# A helical minibinder against a Yqey-like protein

The starting design was a 63-residue minibinder that laid its second helix across a mostly helical surface of a Yqey-like protein from Actinomycetes. All structures and binding effects described here were predicted by computation, and none is an experimental result.

Target sequence: MRESLRDDLRVALRSRDRVAITALRSALAAIDNAEAIPLDGPVAGSEHVAGAAVGLGSAEAERRLLTEEDLRSILEQEIRERRVAAAEYERHGRDDRAQRLRAEADILSQHLSPPR

Starting binder sequence: GKPLSEMTIEELETAIAEKKAELKTGQDAGLPAPATRIEILKNQIMKHEIQLEITQLKEAANQ

Predicted complex (target, then binder):
Amino acid sequence: MRESLRDDLRVALRSRDRVAITALRSALAAIDNAEAIPLDGPVAGSEHVAGAAVGLGSAEAERRLLTEEDLRSILEQEIRERRVAAAEYERHGRDDRAQRLRAEADILSQHLSPPR
Amino acid sequence: GKPLSEMTIEELETAIAEKKAELKTGQDAGLPAPATRIEILKNQIMKHEIQLEITQLKEAANQ
């Protein structure tokens, strides 16, 4: 899943598809954020850092391993959030905003299904 | 995470300002902030700005 998102982002960047770029970067950022959350403690890289001498060069040492089920759950949440926000925009006459968010959600939902 | 839909306009504006300041500090310090940290922060700002706009539209409709 993560690699298919990166592949489509590369395609979207070459074609200058701004809706796809926004959707795919946002989904990848959500996955990266979930990996950065400590398993049993405060957020890694807290501003209350004891010193620069700890963990030099080990940027990935504290990352949470995500399963494919975890990635699917994150992506489903990103899709749901966009569809909810789109409905709110429609209720208030912002069909342009709503249509963009629905297009983003549709792009992401293509990644929930196995490749055909 | 915390439901953005439950935040007031003031709370959303404050959170956005704090996140933008954090982003600027990381970029201005000249330290190589991890690219993933920057993208996470940009994404959080975008989500907060979307919710802010929706909340403003709701409040305008109630006036």

At the beginning of that helix, binder T36 and I40 rested against the patch formed by target A29, D32 and N33. In the middle, binder N43 hydrogen-bonded to target S26, and binder K47 formed salt bridges with target E78 and E81. Farther along, binder I50, E53, I54 and L57 surrounded target Y89, while binder K58 reached target E88 and H92.

Every mutation was made in the binder, and each design was built from and compared with the best one so far, called the working design.

## The helix face from target S26 to H92

The E22T/R37K/N43A design ranked about the same as the start and was not kept. Binder positions 22 and 37 had no lasting contact with the target. Alanine at 43 gave up the hydrogen bonds to target S26 and only grazed S26 and A29, while binder M46 settled against target T22. Either those bonds were worth little, or other changes made up for them.

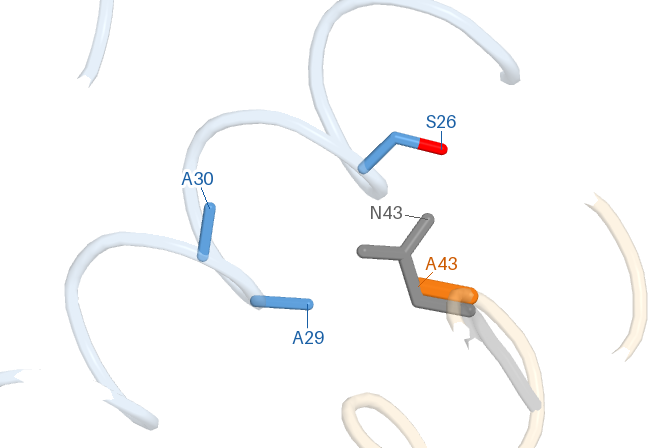
N43A beside target S26, A29 and A30, with the old side chain in gray, the new one in orange and target residues in blue. Throughout, dashed lines are the polar contacts of just the one model drawn; only those that persist from model to model count as bonds in the text.

I54Q gave a poorer predicted binder. Isoleucine had packed against target A85, E88 and Y89. Glutamine stayed against A85 and Y89 and added a hydrogen bond to the A85 backbone, but lost E88. A polar amide must shed water to enter an interface, and the new bond probably did not repay that cost.

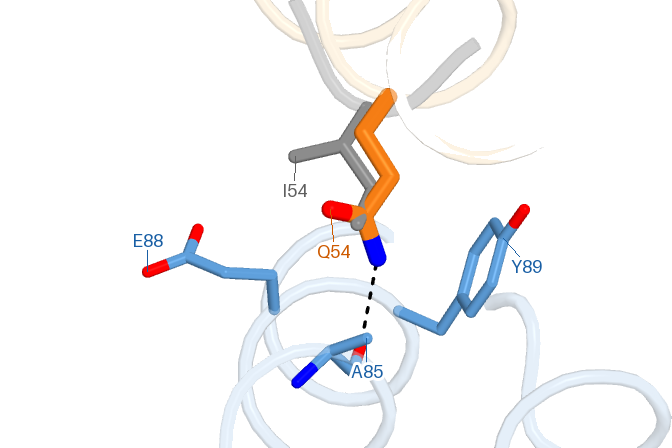
I54Q with target A85, E88 and Y89.

With Q44S/K58N, computed binding hardly moved, and the working design stood. Binder position 44 lost a glancing contact with target N33. At 58, a salt bridge to target E88 and packing against E88 and H92 gave way to a hydrogen bond with H92, suggesting that the charge pair was dispensable.

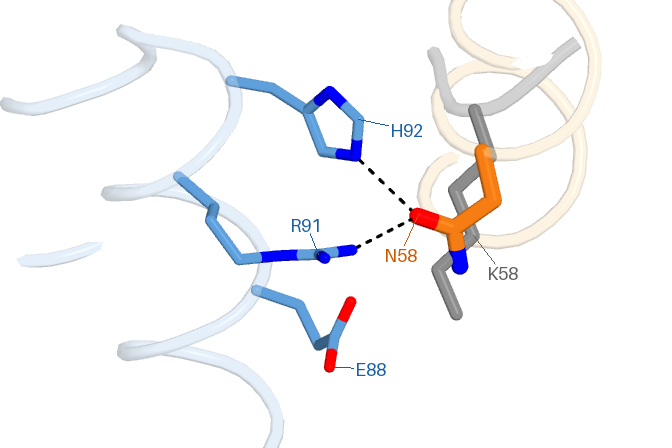
K58N near target E88, R91 and H92.

K19L/N43A ranked level with the working design and was set aside. Binder position 19, in the first helix, did not engage the target. Alanine at 43 again lost the bonds to target S26, and binder M46 again met target T22, while binder E53 stopped packing against target R97. Asparagine thus appeared replaceable in different settings, although N43A was not tested alone.

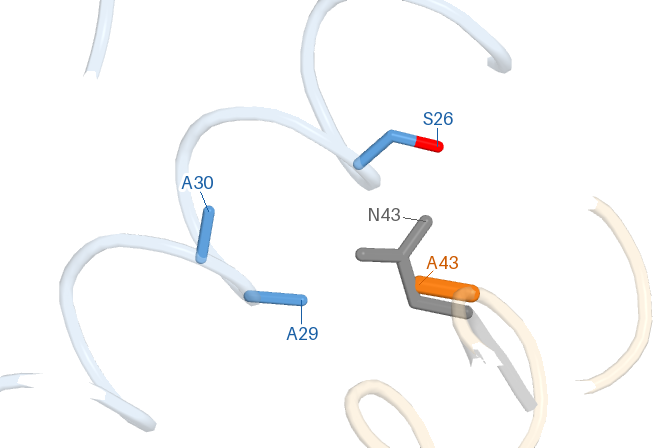
N43A with target S26, A29 and A30.

K58A alone left computed binding essentially unchanged and was not adopted. The binder shifted its position, the salt bridge to target E88 disappeared, and alanine only brushed target H92. Salt bridges at an interface's edge often add little because water competes for both charges, which may have been the case here.

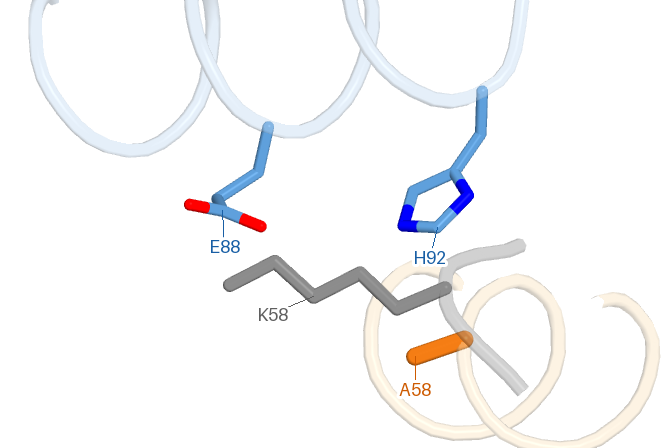
K58A beside target E88 and H92.

N43D produced a better predicted binder and became the working design. Aspartate kept a hydrogen bond to target S26 and the packing against S26 and A29, though not the bond to the S26 backbone. It also brought a negative charge near target E78, and binder K47 lost its salt bridge to target E81. These changes looked unfavorable, so the contacts did not explain the gain.

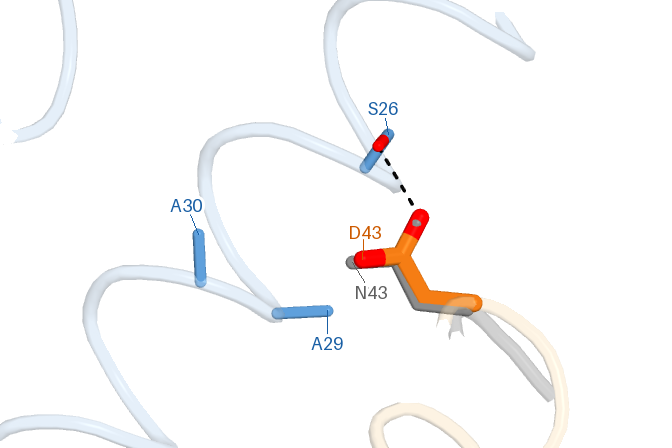
N43D next to target S26, A29 and A30.

Computed binding went down sharply with I40Q/I50L/E53Y. In the working design, binder I40 lay against target D32 and N33, and binder I50 against target Y89. Binder E53 hydrogen-bonded to target Y89 and paired with target R94 and R97. The variant could not be placed reliably, so its contacts were unknown. Removing the acid beside those arginines was a plausible cost, but could not be separated from the other mutations.

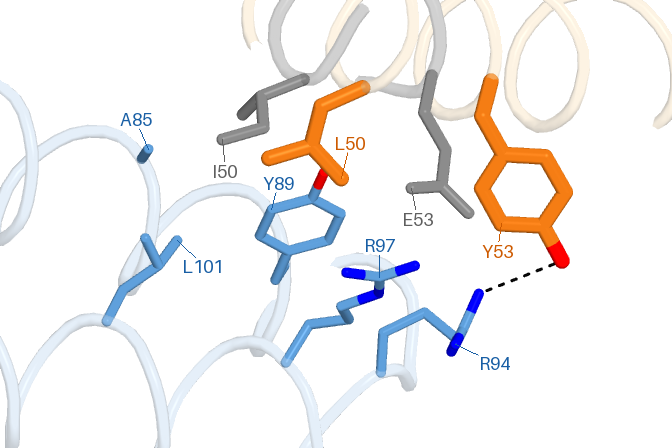
E53Y and I50L among target A85, Y89, R94, R97 and L101.

## The first helix and the middle of the interface

T25I/G26L ranked better, and both mutations joined N43D in the working design. These positions lay in the binder's first helix and had no persistent target contact before or after. Leucine favors a helix more than glycine does, so the pair may have steadied the binder's fold, but neither mutation was tested separately.

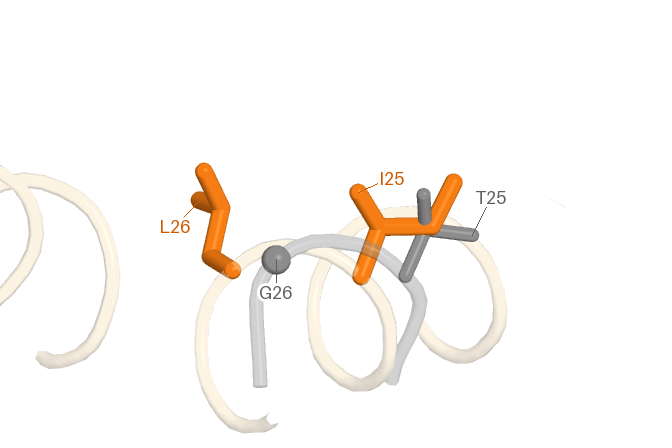
G26L and T25I, with the old binder laid onto the new pose and no target residue near enough to draw.

I40S/M46N/K47H was a far poorer predicted binder. Serine at 40 reduced the packing against target D32 and N33 to a light touch on N33, and asparagine at 46 lost methionine's faint contacts. Histidine at 47 skimmed target S26, E78 and R82 without lysine's salt bridge to E78. Although binder K58 gained packing against target E88, the combined loss of bulk and charge probably outweighed it.

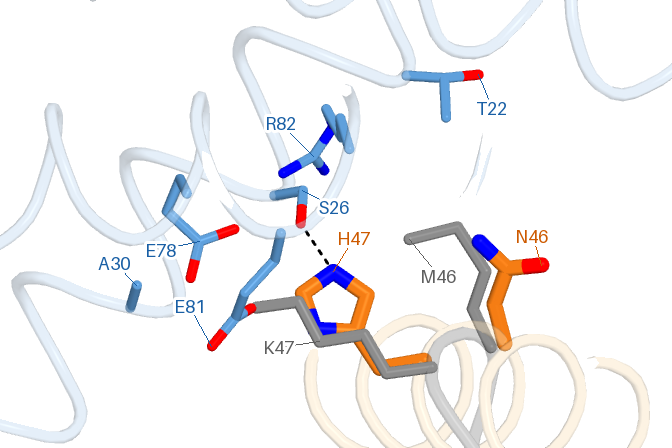
K47H and M46N with target T22, S26, A30, E78, E81 and R82.

The I40F/I50L/E53D design ranked worse. Phenylalanine at 40 held target N33 but lost D32, and leucine at 50 met target L101 instead of Y89. The shorter acid at 53 still bonded to target Y89 and R97 but no longer paired with R94. The binder also moved: its D43 left target A29, and its K47 regained target E81 while nearing the like charge of target R82. Side-chain shape and reach seemed to matter even with the chemical classes preserved.

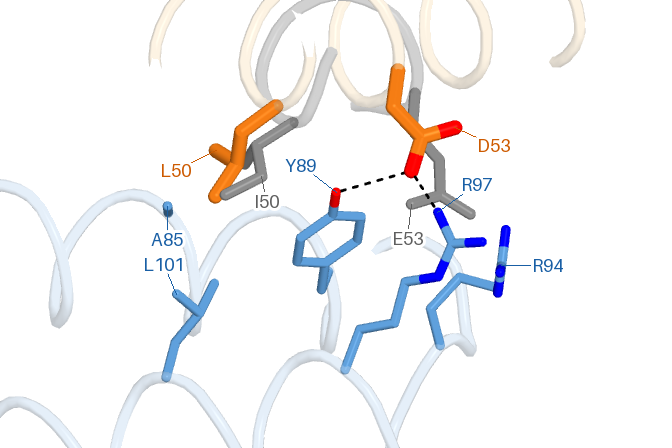
E53D and I50L beside target A85, Y89, R94, R97 and L101.

K47H by itself sent computed binding far down. The salt bridge to target E78 became a hydrogen bond. Histidine is shorter than lysine and mostly uncharged at neutral pH, so this acidic site appeared to need a long, positive partner. The same mutation could have accounted for much of the loss with I40S/M46N/K47H.

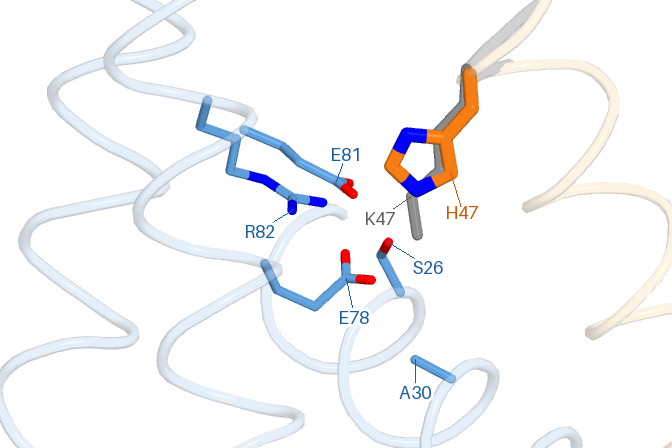
K47H among target S26, A30, E78, E81 and R82.

## Around target Y89 and H92

I54N/K58H ranked far worse. No dependable binding arrangement emerged to show what replaced the packing of binder I54 against target A85, E88 and Y89, or the salt bridge from binder K58 to target E88. Position 54 was the likelier cause, since a polar amide had already hurt there and position 58 had tolerated change. Histidine at 58, however, was not tested alone.

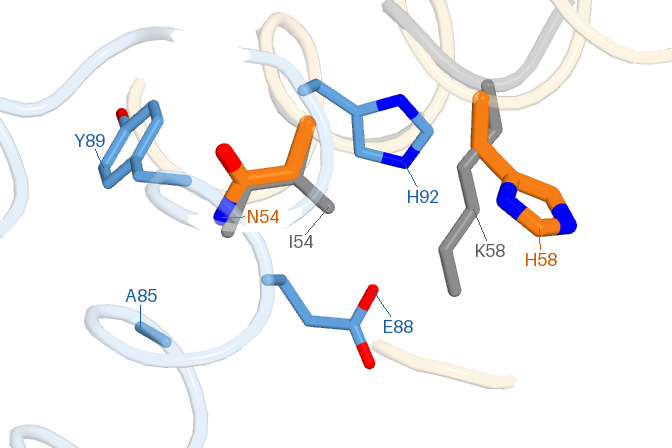
I54N and K58H, laid onto the earlier design's pose, with target A85, E88, Y89 and H92.

K58A, now made in the updated working design, was neither a better nor a poorer predicted binder. As before, alanine lost the salt bridge to target E88 and kept only slight contact with target H92. Lysine stayed in place, though it again seemed to contribute little.

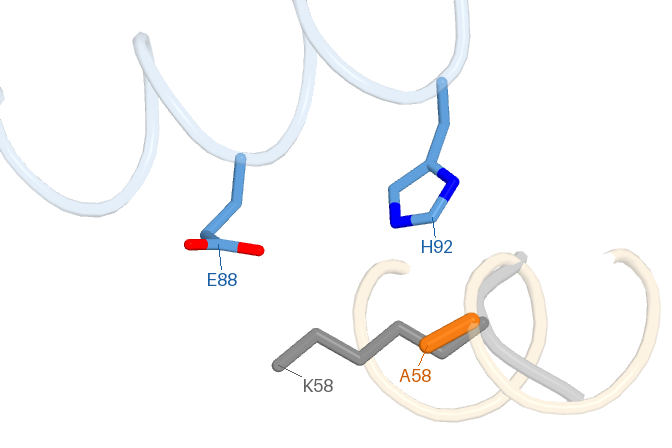
K58A with target E88 and H92.

Computed binding held roughly steady with I50R/K58A, which was not carried forward. Alanine at 58 lost the same contacts as it had alone. Arginine at 50 packed against target Y89 and L101 despite the nearby positive charge of target R82. Its long hydrocarbon stem may have stood in for isoleucine.

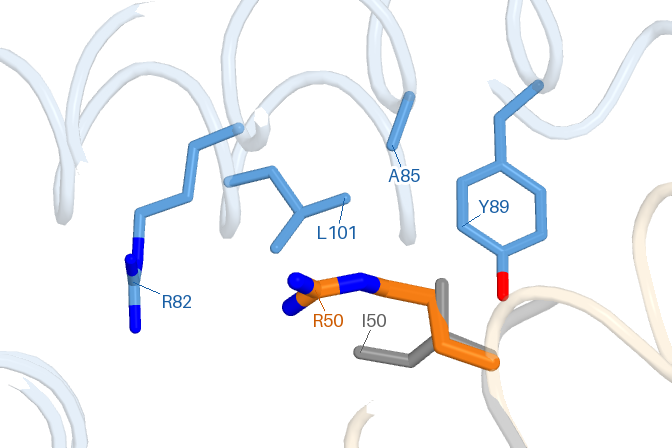
I50R near target R82, A85, Y89 and L101.

## Target S26 and the binder's connecting loop

D43A made a poorer predicted binder. Alanine lost the hydrogen bond to target S26 and most of the contact with S26 and A29, while binder K47 recovered its salt bridge to target E81. This agreed with the earlier designs, in which alanine roughly matched asparagine and aspartate surpassed it. The advantage therefore seemed particular to aspartate, since asparagine had also hydrogen-bonded to target S26.

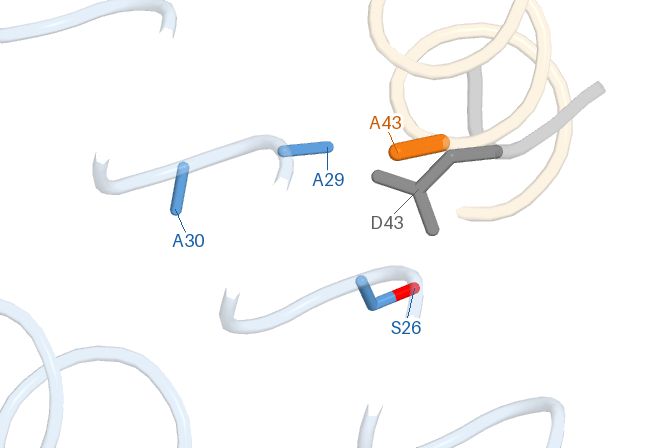
D43A beside target S26, A29 and A30.

With E22T/L31D/P34Y, computed binding went up, and all three mutations entered the working design. They lay in the binder's first helix, the loop and the start of the second helix, respectively, and none had a sustained target contact before or after. An effect on the binder's own shape was possible, but the contacts offered no explanation and no single mutation could be credited.

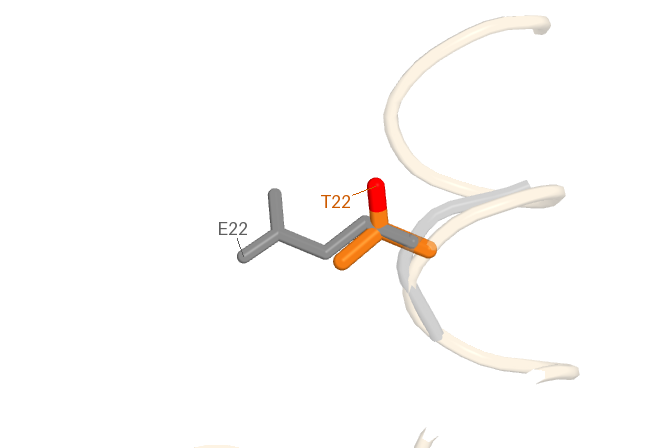
E22T in the binder, with no target residue close enough to draw.

## Both ends of the binding helix

I40T/I54L/L57N ranked far worse. Binder I40 had rested on target D32 and N33, binder I54 on target A85, E88 and Y89, and binder L57 on target Y89 and H92. The variant's placement was too uncertain to describe new contacts. Polar replacements toward both ends of the helix, together with different branching at 54, may have undermined that packing.

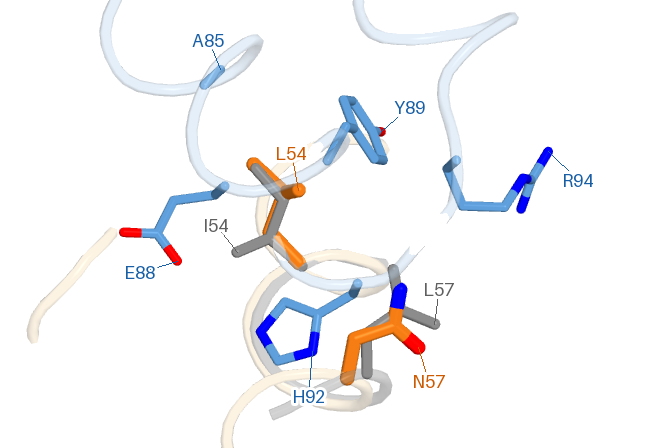
L57N and I54L, laid onto the earlier design's pose, with target A85, E88, Y89, H92 and R94.

I40Q/I50K/K58T was a much poorer predicted binder. It altered the side chains facing target D32 and N33, Y89, and E88 and H92, respectively, and yielded no trustworthy model of the complex. Because position 50 had accepted arginine and 58 had accepted smaller residues, suspicion fell on I40Q. That remained an inference, as position 40 was never changed alone.

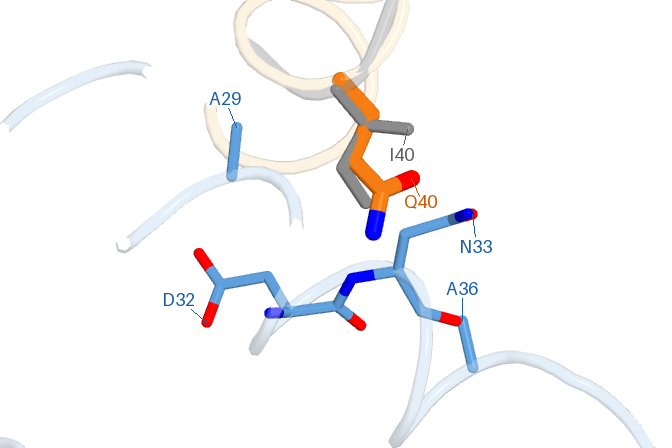
I40Q, laid onto the earlier design's pose, with target A29, D32, N33 and A36.

## The interface as a whole

The best design overall carried E22T/T25I/G26L/L31D/P34Y/N43D. It ranked far better than the start, and its interface was predicted with confidence. Of the mutated residues, only D43 made steady contact with the target.

Final binder sequence: GKPLSEMTIEELETAIAEKKATLKILQDAGDPAYATRIEILKDQIMKHEIQLEITQLKEAANQ

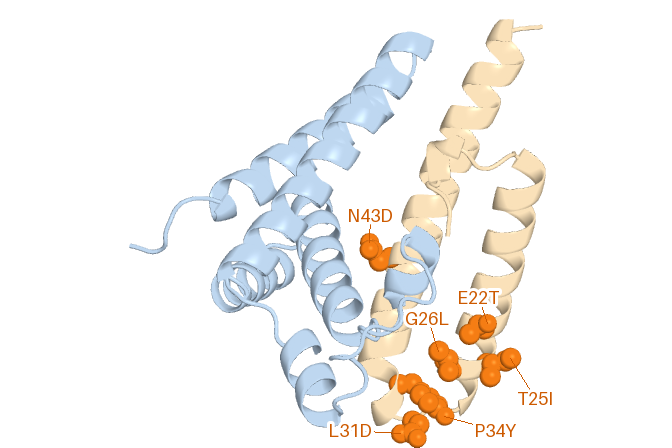
The final complex, with the target in pale blue, the binder in pale orange and side chains that differ from the start as orange spheres.

The predictions favored a helix with charged residues at specific sites and nonpolar packing on either side. The clearest evidence came from single mutations, which supported lysine at binder 47 opposite target E78, aspartate at binder 43 against target S26 and A29, and isoleucine at binder 54 against target A85, E88 and Y89. Combined mutations suggested, less firmly, keeping isoleucine at binder 40 by target D32 and N33, leucine at binder 57 by target Y89 and H92, and glutamate at binder 53, long enough to reach target R94 as well as R97.

Binder position 58 was permissive, and 50 accepted isoleucine or arginine, both of which lay against target Y89. Changes outside the contact surface, in and around the first helix and loop, also improved computed binding. The choices to avoid, by these predictions, were histidine at 47, a polar amide at 54, giving up the aspartate at 43, and replacing several packing residues at once.